# Fitting a nanobody to a Pseudomonas protease inhibitor

The surface this binder covers is a patch of beta strands and neighbouring loops, where small hydrophobic side chains sit among polar and charged ones. It belongs to an AprI/Inh family metalloprotease inhibitor from an unclassified Pseudomonas, and the binder is a 123-residue nanobody. Every structure and every effect on binding here comes from computation, not experiment.

The target sequence: MTPQTLSCRAAAWLLATLMMFYGAITMASSLLLADPSELVGHWQLQQAAQPGNSCALDLLQNAALGDGAECLSKWIGEAAVGWFPEPDGIAITGREGSRVIFFSRQKEGLYEARLKTDELIVLQRAR

The starting nanobody: QVQLQESGGGLVQAGGSLRLSCAASGRTDSIYIMGWFRQAPGKEREFVTAIITKVDFANYADSVKGRFTISRDNAKNTAYLQMNSLKPEDTAVYYCAGQEGFGGYAESEFDYWGQGTQVTVSS

Folding the sequences together gives this model.
Amino acid sequence: MTPQTLSCRAAAWLLATLMMFYGAITMASSLLLADPSELVGHWQLQQAAQPGNSCALDLLQNAALGDGAECLSKWIGEAAVGWFPEPDGIAITGREGSRVIFFSRQKEGLYEARLKTDELIVLQRAR
Amino acid sequence: QVQLQESGGGLVQAGGSLRLSCAASGRTDSIYIMGWFRQAPGKEREFVTAIITKVDFANYADSVKGRFTISRDNAKNTAYLQMNSLKPEDTAVYYCAGQEGFGGYAESEFDYWGQGTQVTVSS
Repeated sequence: MTPQTLSCRAAAWLLATLMMFYGAITMASSLLLADPSELVGHWQLQQAAQPGNSCALDLLQNAALGDGAECLSKWIGEAAVGWFPEPDGIAITGREGSRVIFFSRQKEGLYEARLKTDELIVLQRAR
Repeated sequence: QVQLQESGGGLVQAGGSLRLSCAASGRTDSIYIMGWFRQAPGKEREFVTAIITKVDFANYADSVKGRFTISRDNAKNTAYLQMNSLKPEDTAVYYCAGQEGFGGYAESEFDYWGQGTQVTVSS
């Protein structure tokens, strides 16, 4: 092989790998990522086995949790202080910003998570 | 609109088994919970069981736990109630019900109702 033919092949490989990486990004974009403004507001948490075990949960514009944060913290056994949208869900964050629980989207306005006890909890917009 | 239609009711001897079906039609993708209520003569309609349609999470009234099993076939938009070890006190009209969100299991939280199917358990 001559040096010039090798250089042309290397350039083609870099372009092909970029195209494959771009394709992977477009396939990943099929995941639903909500705008934070669509999620801000009043929600309700319920335990699916015992719906009387419920809390309000407020998602605030500043990415903080409002009313109900202490109730959720008790259910998960660690501090729940903030939130942000992730693909196909809502992450709840602790004092240091790490995810402490993830609510998976089941439909618009309705999300689910599992506690460490495997108990199913439902997060949905307040009526 | 969502329509619910029960089938499979009938007369059965105590200790026997019966399987009810609830077929959903219309905008079935809007249903989050499918469940069963029952009403005995002279009594209020009471919760029996419900299942969340996209996951295998079911809740049961204490009076039927261990004897009744709810299941679903999402491809057919159909919920099933397998009733085993039937007792005369299980005699009732059984109603299929559906809920678009999760409001709990109180009767008032269910949006859609079937017409009911009679189950009679003889001693």

Numbering runs sequentially along each chain, with no antibody scheme. All substitutions are in the nanobody, and each trial builds on the best design so far.

## Tyr105 to Phe

How does Tyr105 to Phe stack up against the starting design? Far behind it in predicted binding. In the binder's CDR3 loop, Tyr105 rests against the target's Ala48 and Pro51 and hydrogen-bonds to the Ala48 backbone. Phe keeps the ring but lacks the hydroxyl, and the model cannot place this variant reliably. That suggests the hydrogen bond is an important anchor.

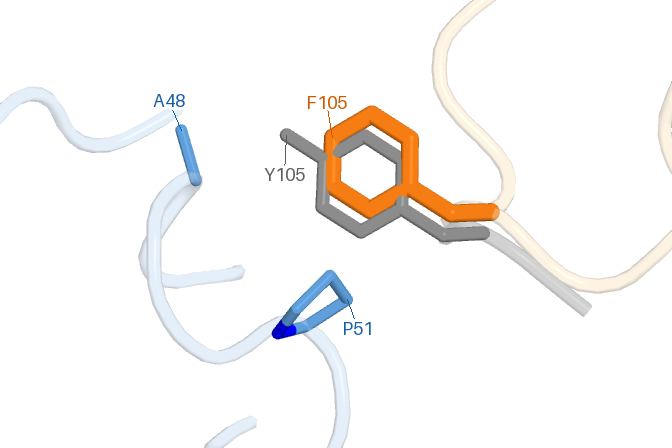
Tyr105 to Phe beside the target's Ala48 and Pro51, with the old side chain gray, the new one orange and target residues blue. These views use one predicted model apiece and draw its polar contacts as dashes; the discussion ignores those that don't recur across predictions.

## Tyr105 to Ile

Is complex formation favoured or disfavoured by Tyr105 to Ile? Strongly disfavoured, the model predicts. Ile is branched and shorter, with neither ring nor hydroxyl to offer the target's Ala48 and Pro51. Again there is no dependable binding geometry, so new contacts cannot be assigned.

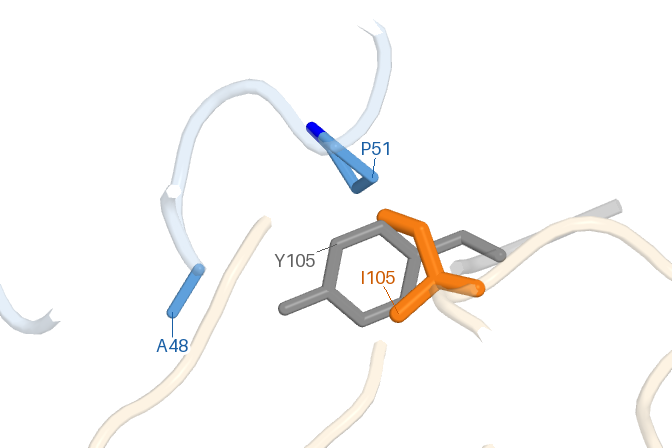
Tyr105 to Ile, laid onto the earlier design's pose, near the target's Ala48 and Pro51.

## Tyr105 to Met

Does Tyr105 to Met weaken binding? Yes, sharply, in the prediction. Met is flexible, but its placement is just as uncertain. None of these replacements can reproduce the hydroxyl's hydrogen bond, which may be why hydrophobic bulk is not enough. Tyr105 stays.

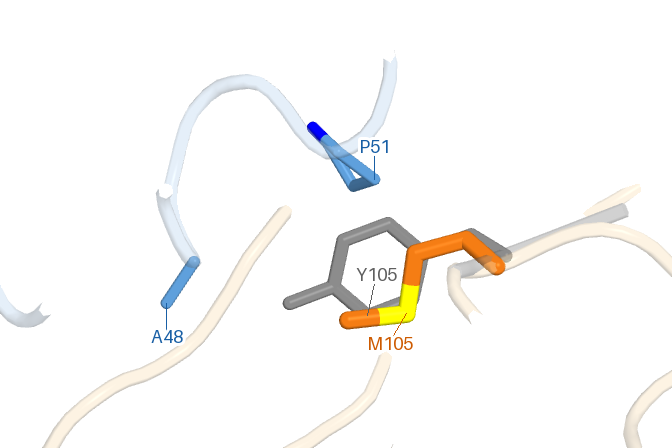
Tyr105 to Met near the target's Ala48 and Pro51.

## Gly101 to Phe

Would a Gly101 to Phe variant bind better or worse than the best design so far? Much better, according to the model. Gly101, in CDR3, only grazes the target's Leu110 and Gln124, whereas Phe lies against Lys107 and Leu110. A leucine and the hydrocarbon stem of a lysine make good partners for a ring, so Phe probably covers surface that glycine leaves bare.

Elsewhere, the binder's Val55 gains contact with the target's Glu112, while its Glu109 loses a salt bridge to the target's Arg127. Phe101 is carried forward.

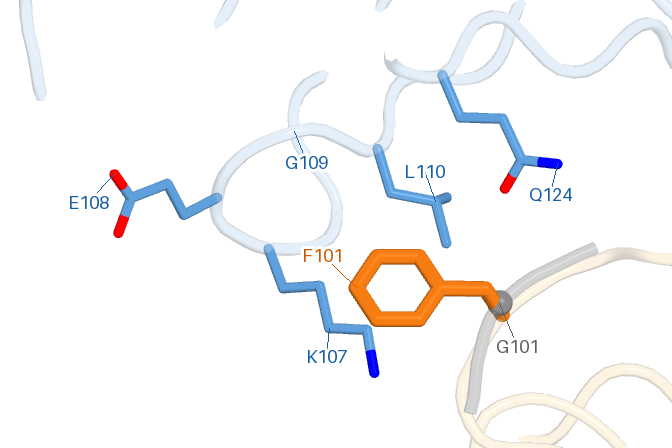
Gly101 to Phe among the target's Lys107, Glu108, Leu110 and Gln124.

## Asp56 to Gly

Where does Asp56 to Gly stand against the best design so far? Ahead of it in computed binding. Asp56, in CDR2, just brushes the target's Arg114. Gly makes no lasting contact, and the binder's Val55 comes away from the target's Glu112. The contacts do not explain the gain, though glycine may let the loop bend more comfortably. Gly56 is kept.

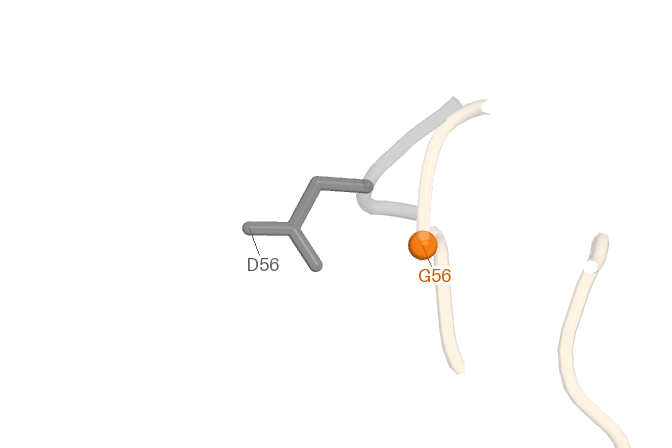
Asp56 to Gly, with no target residue close enough to be drawn.

## Phe102 to Met

Does Phe102 to Met favour or disfavour the complex? It is predicted to disfavour it heavily. Phe102, in CDR3, nestles among the target's Gln46, Ala48, Pro51 and Val122, and its backbone hydrogen-bonds to Gln124. Met retains all of this except Gln46, and the binder's Asn59 adds a hydrogen bond to the target's Ala48 backbone. A broad, rigid ring probably fills this site better than a flexible chain, so Phe102 remains.

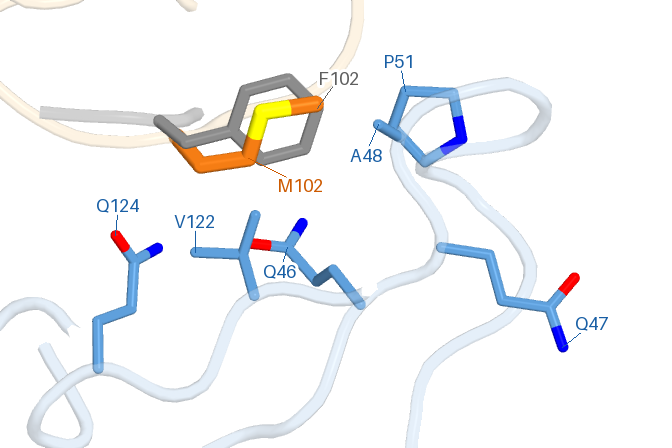
Phe102 to Met among the target's Gln46, Ala48, Pro51, Val122 and Gln124.

## Gly104 to Thr

Is binding weakened by Gly104 to Thr? Yes, the expected loss is large. Gly104, in CDR3, scarcely reaches the target's Pro51. Thr presses against it, and the binder's Asn59 gains a hydrogen bond to the target's Ala49 backbone. Added contacts leave the drop unexplained, but a branched residue may strain the turn between the binder's Phe102 and Tyr105. The glycine stays.

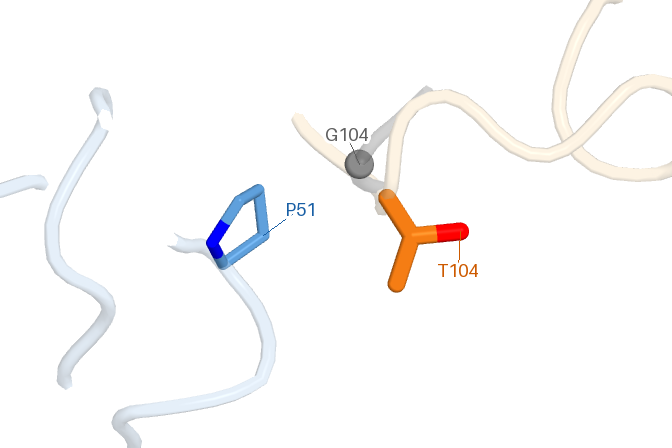
Gly104 to Thr next to the target's Pro51.

## Tyr32 to Asn

If you ordered the Tyr32 to Asn variant, should you expect better or worse binding? Much worse, by prediction. Tyr32, in CDR1, lies across the target's Leu110 and Glu112 and hydrogen-bonds to Glu112. Asn trades all that for a hydrogen bond to the target's Lys107, which loses its bonds to the backbones of the binder's Ser30 and Glu100.

The binder's Val55 and Phe101 pick up contacts with the target's Glu112 and Gln124, respectively, but apparently cannot replace a long side chain that both covers the strand and bonds to it. Tyr32 is retained.

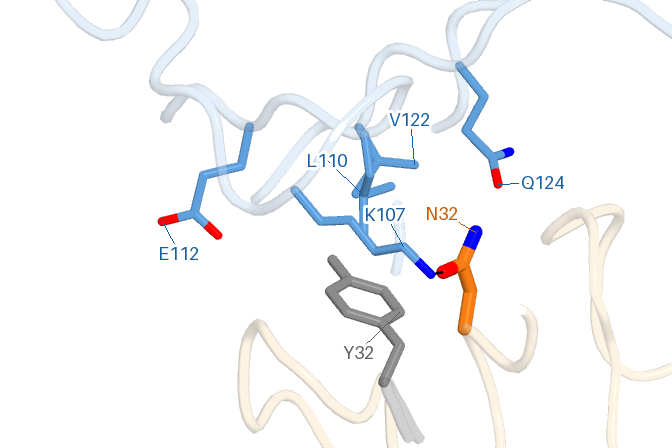
Tyr32 to Asn near the target's Lys107, Leu110 and Glu112.

## Phe101 to Ala

How does Phe101 to Ala compare with the best design so far? It falls behind in modelled binding. The ring's contacts with the target's Lys107 and Leu110 give way to a faint touch on Leu110 and Gln124, much as with glycine. This supports the idea that the ring itself helps, and Phe101 stays.

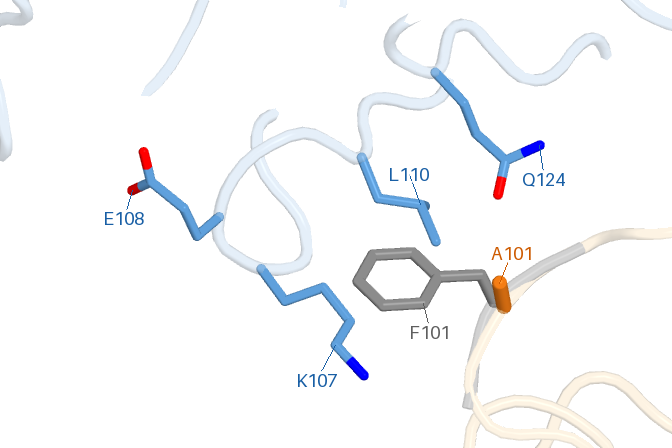
Phe101 to Ala near the target's Lys107, Glu108, Leu110 and Gln124.

## Ser30 to Thr and Gln99 to Ala

Do Ser30 to Thr and Gln99 to Ala together favour or disfavour complex formation? They favour it, in the prediction. In CDR1, Thr30 keeps the backbone hydrogen bond that Ser makes to the target's Lys107. In CDR3, neither Gln99 nor Ala99 holds a consistent contact. The binder's Phe101 now also leans on the target's Gln124, which hints at a subtle resettling of the loops. Neither substitution can be credited alone, and both are carried forward.

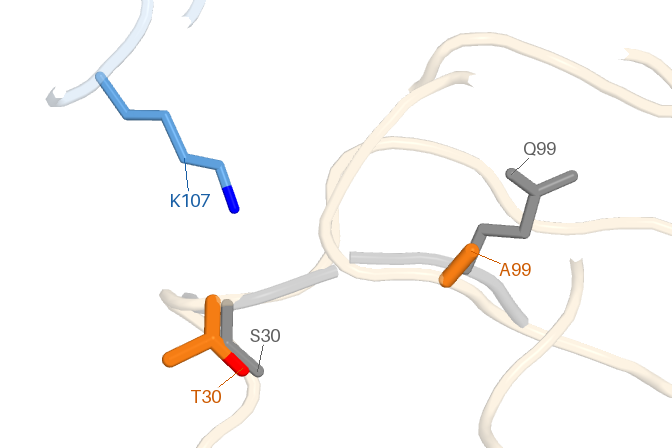
Ser30 to Thr and Gln99 to Ala, with the target's Lys107.

## Phe102 to Leu

Does Phe102 to Leu loosen binding? Yes, the model says it does. Leu keeps the target's Ala48 and Val122, along with the backbone bond to Gln124, but misses Gln46 and Pro51. The binder's Tyr32 also loses a contact it has by now made with the target's Gln106. Like Met, Leu seems unable to span the site as the ring does, so it is not adopted.

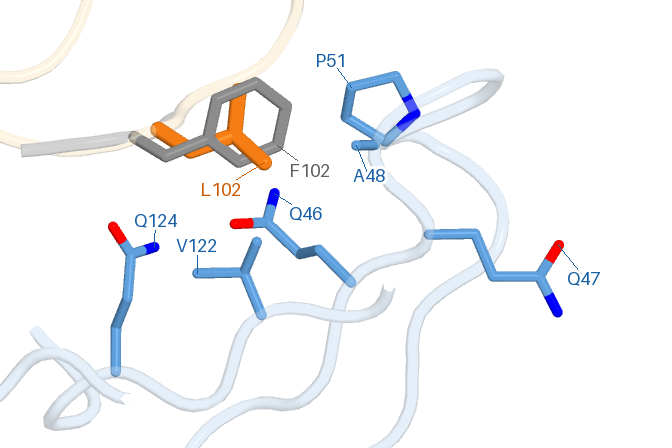
Phe102 to Leu among the target's Gln46, Ala48, Pro51, Val122 and Gln124.

## Phe57 to Ile

Would the Phe57 to Ile variant bind better or worse than the best design so far? Worse, as modelled. Phe57, in CDR2, stretches from the target's Leu120 to Ala48 and Ala49. Ile touches only Leu120, and the binder's Tyr32 slips off the target's Gln106. Reach appears to matter as well as hydrophobicity, and Phe57 stays.

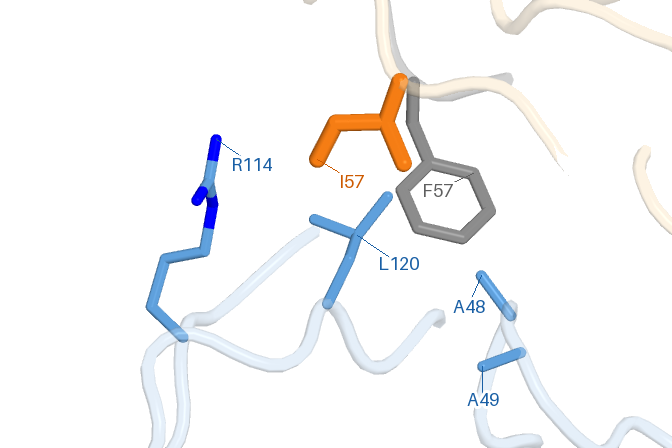
Phe57 to Ile near the target's Ala48, Ala49, Arg114 and Leu120.

## Lys54 to Arg and Phe102 to Leu

How do Lys54 to Arg and Phe102 to Leu together measure up to the best design so far? They trail far behind in predicted binding. In CDR2, Lys54 only skims the target's Gln106, while Arg hydrogen-bonds to it. Leu102 again misses the target's Gln46 and Pro51. The binder's Asn59 settles against the target's Ala49 and bonds to its backbone, but Tyr32 loses the target's Gln106.

Leu102 is already costly alone, though the contacts do not make clear why the pair does worse still. The pair is dropped.

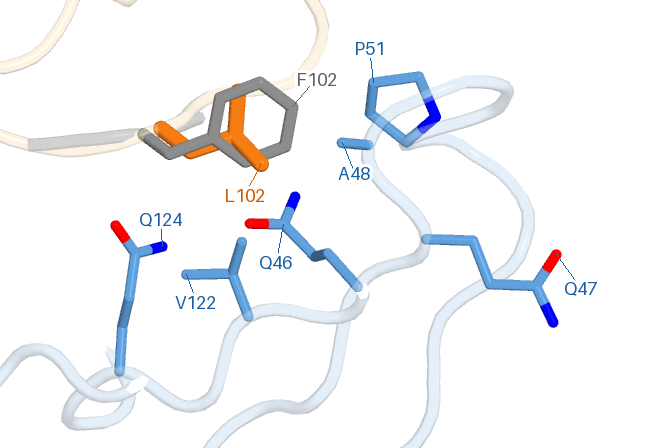
Phe102 to Leu in the paired variant, near the target's Gln46, Ala48, Pro51, Val122 and Gln124.

## Lys54 to Arg

Is the complex favoured or disfavoured by Lys54 to Arg alone? Neither, as predicted binding is about the same. Arg preserves the positive charge and, like Lys, makes only glancing contact with the target's Gln106. The hydrogen bond seen in the pair is absent, and Lys54 stays.

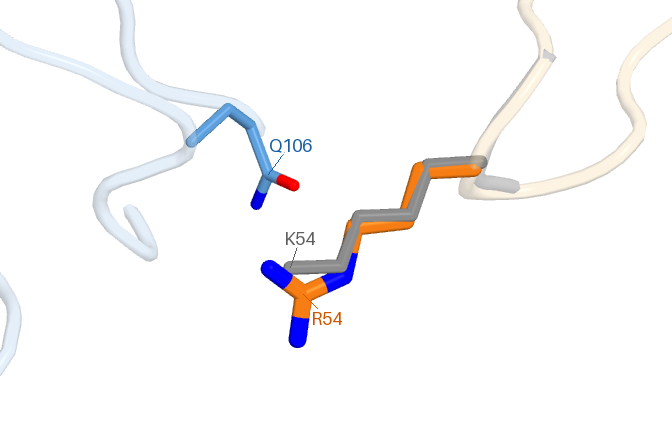
Lys54 to Arg beside the target's Gln106.

## Phe57 to Thr

Does Phe57 to Thr weaken binding? Yes, it is predicted to. Thr hydrogen-bonds to the target's Arg114 but gives up Ala48, Ala49 and Leu120, and the binder's Tyr32 again loses the target's Gln106. As with Ile, a smaller side chain seems unable to bridge this hydrophobic patch. Phe57 is kept.

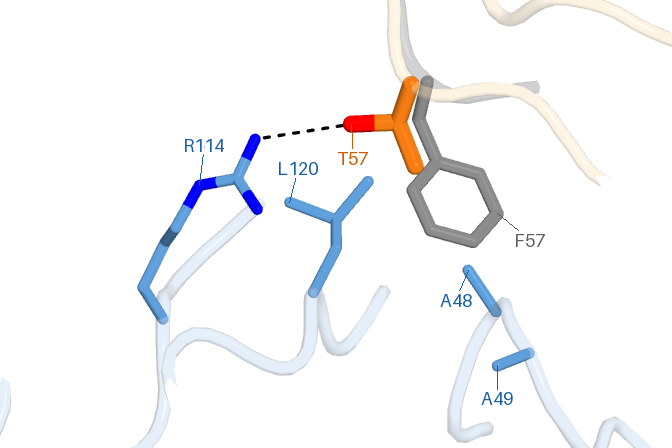
Phe57 to Thr near the target's Ala48, Ala49, Arg114 and Leu120.

## What this target wants from a binder

The best design overall carries Ser30 to Thr, Asp56 to Gly, Gln99 to Ala and Gly101 to Phe. It is predicted to bind far better than the start, with a confidently modelled interface that once again includes the salt bridge from its Glu109 to the target's Arg127.

The final nanobody: QVQLQESGGGLVQAGGSLRLSCAASGRTDTIYIMGWFRQAPGKEREFVTAIITKVGFANYADSVKGRFTISRDNAKNTAYLQMNSLKPEDTAVYYCAGAEFFGGYAESEFDYWGQGTQVTVSS

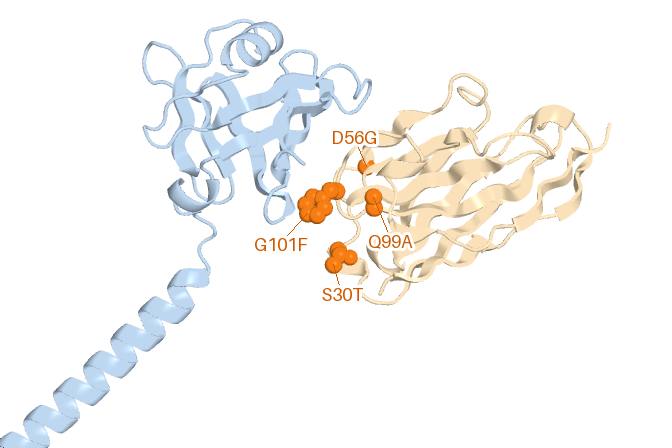
The whole final complex, with the target pale blue, the binder pale orange and side chains that differ from the start as orange spheres.

The predictions favour aromatic side chains at the binder positions that carry the interface. Phe101 covers the target's Lys107, Leu110 and Gln124. Phe102 fills the site formed by Gln46, Ala48, Pro51 and Val122, and Phe57 bridges Ala48, Ala49 and Leu120. Tyrosine suits places where a ring can also offer a hydrogen bond: Tyr32 to the target's Glu112, and Tyr105 to its Ala48 backbone. Around these, the binder's backbone bonds to the target's Lys107 from positions 30 and 100, and to Gln124 from position 102.

The predictions also favour glycine at binder positions 56 and 104, and Thr30 with Ala99 as a pair, while Lys and Arg do about equally well at 54. They argue against removing the Tyr105 hydroxyl, putting a branched side chain at 104, or trading an interface ring for a smaller or more flexible side chain, even when the trade brings a new hydrogen bond.